Target, an archaeal peroxiredoxin: MAKHAFLLLSSPDNPGKFANPLTYAQQLDADGHEVVVYFDGAATNFFDGIEDRAPPAVDAYEGAKDSGLIAGVCDHCATVMEVVDAVEAEGFEIEDTEHRPDTAALVDEGYELHMV

Starting antibody Fv: VH: QVQLKESGPGLVAPSQSLSITCTVSGFNVKFNEVHWVRQPPGKGLEWLGVIAPFDDTAYNSALMSRVSISKDNSKSQVFLKMKSLQTDDTAMYYCARKRNKFMRGSNRALYWGQGTSVTVSS VL: QAVVTQESALTTSPGETVTLTCRSSTGAVTTSNYANWVQEKPDHLFTGLIGGTSKRKPGVPARFSGSLIGDKAALTITGAQTEDEAIYFCALWYNSVLVFGGGTKLTVL

The site combines a largely nonpolar patch (V36, L69, I70, A71), an acidic loop (E93, E95, D102) and a helix face (A105, L106, E109). CDR-H1 covers the patch, while CDR-H3 runs along the loop and helix. Binder residues are marked VH or VL and numbered sequentially along each chain; unmarked residues are the target's.

All structures and binding outcomes here are predictions from modeled interfaces, not measurements. Each variant is compared with the baseline, the best design so far.

## Variant 1: VH G105N

G to N at VH position 105 leaves predicted binding about the same, and the edit is not kept. The glycine hydrogen-bonds to H99 through its backbone. Asparagine could in principle do likewise, but its placement is too uncertain to tell.

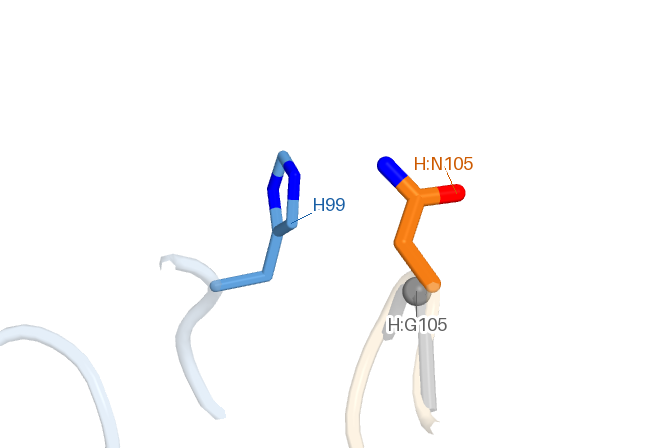
VH G105N beside H99, with the old side chain gray, the new one orange and target residues blue. Throughout, dashed lines are the polar contacts of just the one model drawn; a bond that most other predictions lack is treated as absent in the text.

## Variant 2: VH S106W

S to W at VH position 106 ranks worse. The serine hydrogen-bonds to E95, and the variant has no reliable pose. Trading a small hydroxyl for a bulky ring plausibly costs that bond.

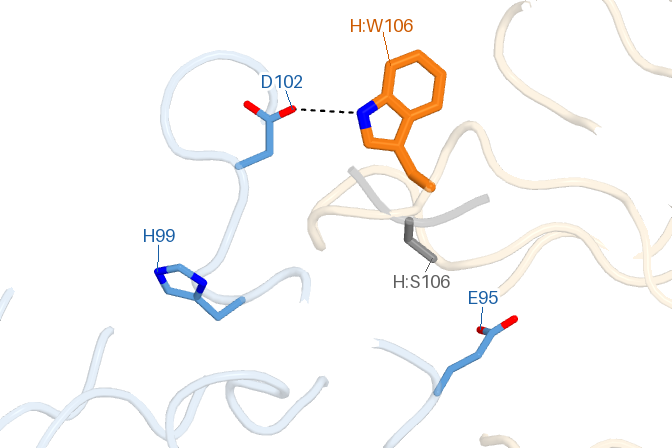
VH S106W with E95, H99 and D102.

## Variant 3: VH F102W

F to W at VH position 102 is predicted to weaken binding. The phenylalanine rests against A105, L106, E109 and Y111 while its backbone pairs with that of D102. Tryptophan cannot be placed with confidence; its double ring may be too large here.

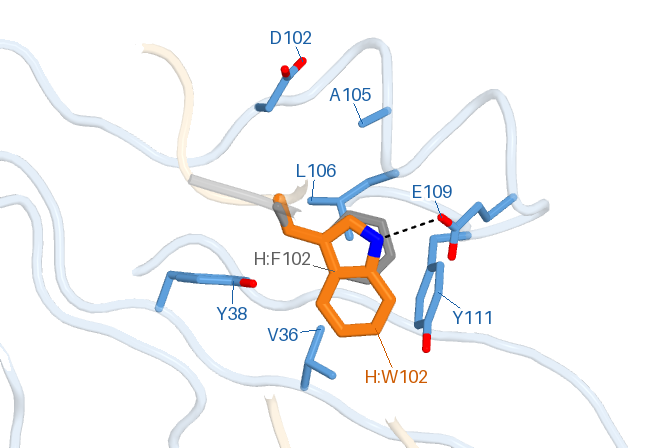
VH F102W with V36, Y38, D102, A105, L106, E109 and Y111.

## Variant 4: VH F102K

F to K at VH position 102 gives a predicted loss. Lysine might seem a natural partner for E109, but no dependable pose supports that pairing. A flexible, charged chain probably replaces the ring's packing against the helix poorly.

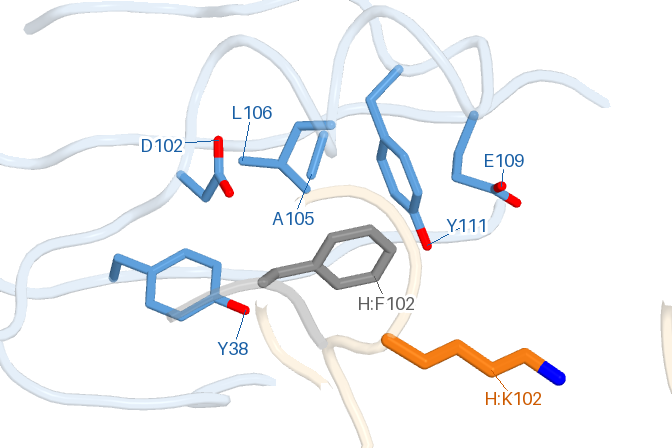
VH F102K laid onto the earlier design's pose, near A105, L106, E109 and Y111.

## Variant 5: VH F27Y

F to Y at VH position 27 is predicted to strengthen binding, and the variant becomes the baseline. The phenylalanine, in CDR-H1, only grazes E93. Tyrosine hydrogen-bonds to the backbone of K65 and G68, lies against K65, I70, G91 and F92, and pairs its own backbone with that of G91. The added hydroxyl likely helps anchor the ring against exposed target backbone.

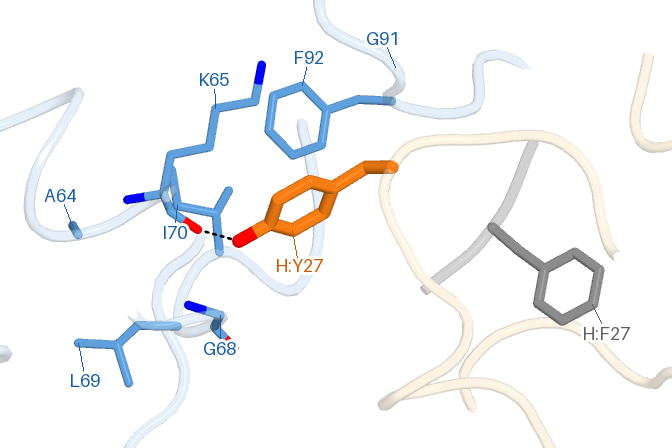
VH F27Y with K65, G68, I70, G91 and F92, the old binder laid onto the new pose.

## Variant 6: VH F102V

With F to V at VH position 102, the design ranks far worse. Its pose is unresolved, but short, branched valine probably cannot span the surface from A105 to Y111 that the ring covers.

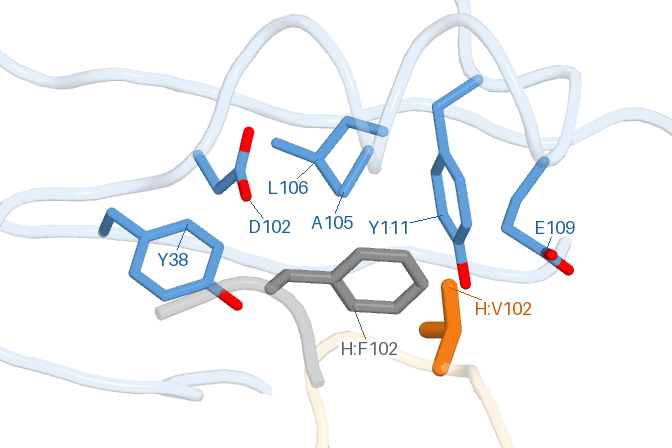
VH F102V laid onto the earlier design's pose, near A105, L106, E109 and Y111.

## Variant 7: VH F54L

F to L at VH position 54 is predicted to diminish binding. In the baseline, this CDR-H2 ring leans on E34 in a target strand. Leucine's contacts are uncertain, though a flat face may suit that strand better than a branched chain.

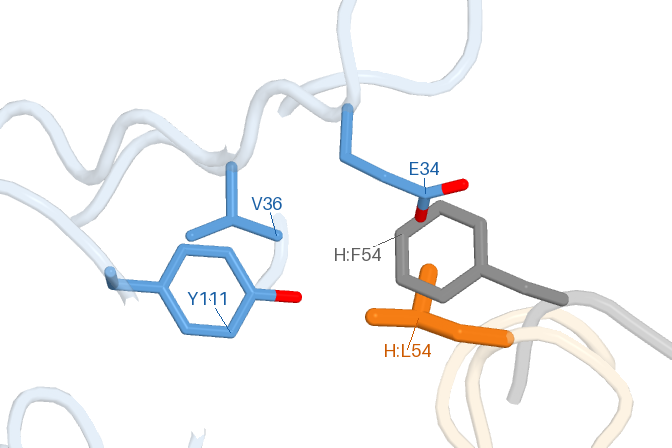
VH F54L with E34, V36 and Y111.

## Variant 8: VH N100R

N to R at VH position 100 brings a large predicted loss. The baseline's asparagine, in CDR-H3, hydrogen-bonds to Y38 and the backbone of A71. No trustworthy pose emerges for arginine, which is probably too long to reproduce the compact amide's bonds.

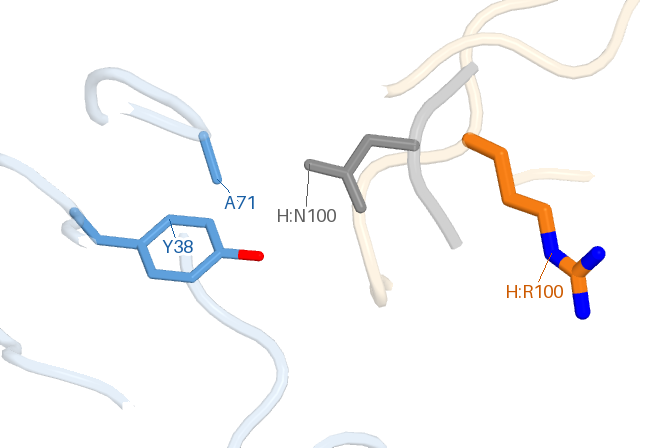
VH N100R with Y38 and A71.

## Variant 9: VH F102I

F to I at VH position 102 ranks worse. Isoleucine remains nonpolar, but whether it keeps the ring's contacts with A105, L106, E109 and Y111 is unclear. Together with valine, it suggests that hydrophobicity alone is insufficient here.

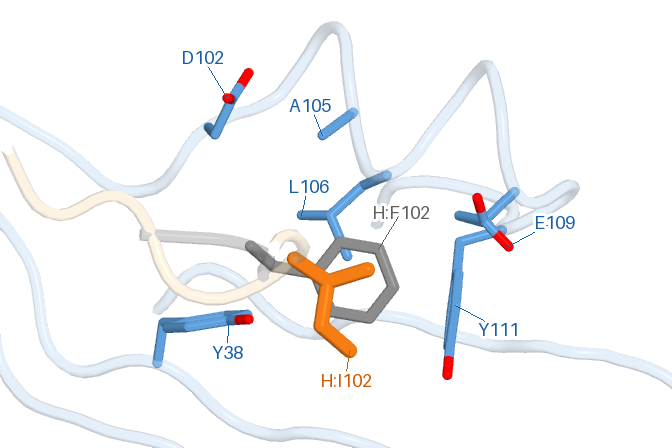
VH F102I with Y38, D102, A105, L106, E109 and Y111.

## Variant 10: VH F31Y

F to Y at VH position 31 is predicted to weaken binding. This CDR-H1 phenylalanine sits on V36, L69, I70 and A71. Tyrosine gains a hydrogen bond to the G68 backbone but loses contact with L69. The bond may not repay the cost of bringing a hydroxyl into a nonpolar patch.

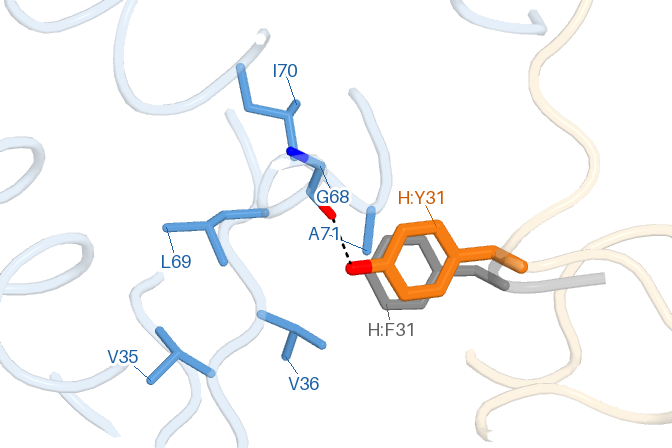
VH F31Y with V36, G68, L69, I70 and A71.

## Variant 11: VH N107S

N to S at VH position 107 yields a predicted gain and joins VH Y27 in the baseline. The asparagine, bonded to E95 in the starting design, has no stable target contact by this stage, and serine only brushes E95. Meanwhile VH Y27 picks up packing against E93 but loses its contacts with K65 and I70. These shifts do not clearly explain the gain.

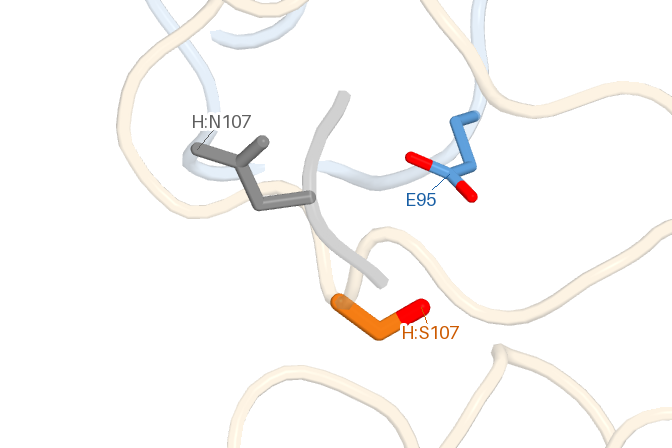
VH N107S near E95, the old binder laid onto the new pose.

## Variant 12: VH N100Y

After the edit of N to Y at VH position 100, the design ranks worse. The hydrogen bonds to Y38 and the A71 backbone disappear, leaving only glancing contact with Y38 and Y111. As with arginine, a larger side chain seems unable to match the amide's geometry.

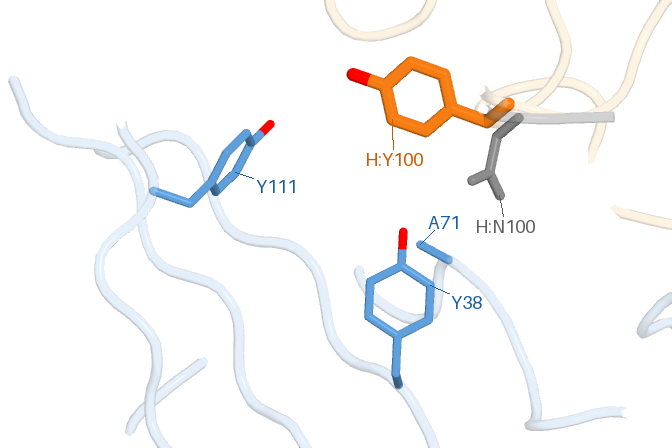
VH N100Y with Y38, A71 and Y111.

## Variant 13: VH S106I

S to I at VH position 106 is a predicted loss. Isoleucine gives up the hydrogen bond to E95 and settles against H99, as does VH M103. The added packing apparently fails to make up for the bond, consistent with the tryptophan result.

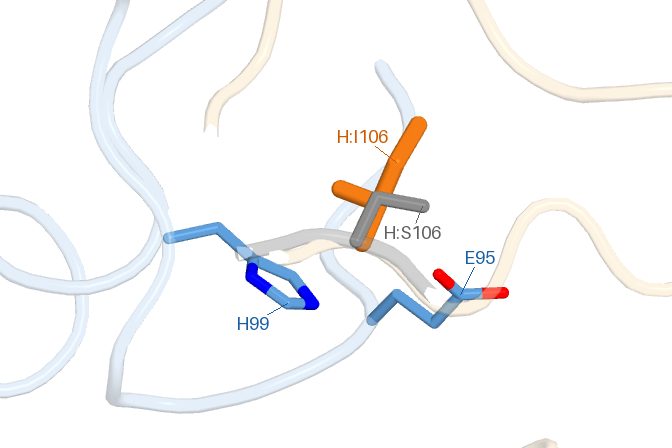
VH S106I with E95 and H99.

## Variant 14: VH F102H

F to H at VH position 102 is predicted to boost binding, and the edit is kept. Histidine preserves the backbone pairing with D102 and the packing against A105, L106 and E109, and adds a hydrogen bond to E109. Contact with Y111 goes, as does the packing of VH K101 against E109. A single flat ring with a donor seems to combine shape and polarity in a way that W, K, V and I cannot.

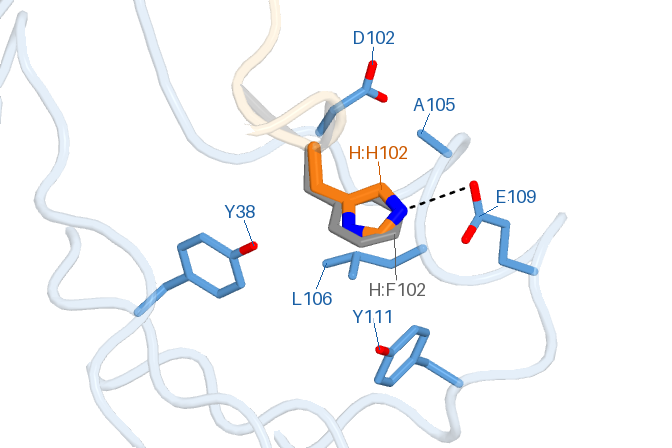
VH F102H with Y38, D102, A105, L106, E109 and Y111.

## The resulting design

The best design carries three VH edits: F to Y at position 27, F to H at position 102 and N to S at position 107. It ranks far better than the start, and its interface is predicted with moderate confidence.

Final sequence: VH: QVQLKESGPGLVAPSQSLSITCTVSGYNVKFNEVHWVRQPPGKGLEWLGVIAPFDDTAYNSALMSRVSISKDNSKSQVFLKMKSLQTDDTAMYYCARKRNKHMRGSSRALYWGQGTSVTVSS VL: QAVVTQESALTTSPGETVTLTCRSSTGAVTTSNYANWVQEKPDHLFTGLIGGTSKRKPGVPARFSGSLIGDKAALTITGAQTEDEAIYFCALWYNSVLVFGGGTKLTVL

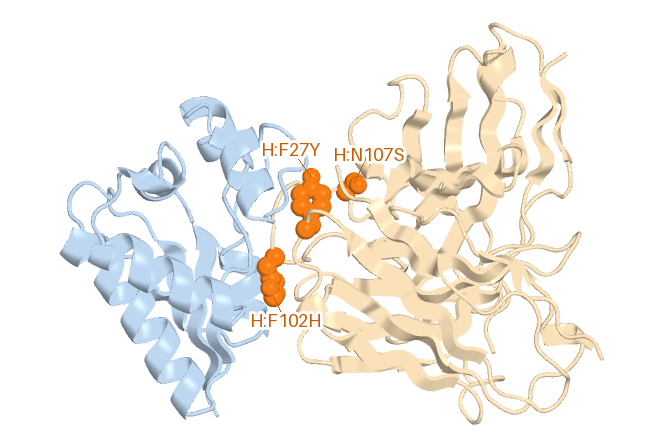
The whole final complex, with the target pale blue, the binder pale orange and side chains that differ from the start as orange spheres.

## What this target wants

The predictions favor a CDR-H3 that meets the target's acids with positive charges and hydrogen-bond donors. Salt bridges join VH R97 to E93, VH R99 to D75, E93 and E95, VH K101 to E109, and VH R104 to D102, though no variant tests them. Among tested positions, the models prefer a single ring at VH 102, histidine above phenylalanine, and small polar residues at VH N100, VH S106 and VH S107.

Outside CDR-H3, they favor aromatic rings matched to their surroundings. Phenylalanine suits VH 31 on the nonpolar patch and VH 54 against E34. Tyrosine suits VH 27, although its partners shift between models: in the final design it hydrogen-bonds to E88 and rests on F92 and E93.

The predictions argue against bulky residues at VH 100 and VH 106, an oversized ring or a nonaromatic chain at VH 102, a hydroxyl at VH 31 and leucine at VH 54.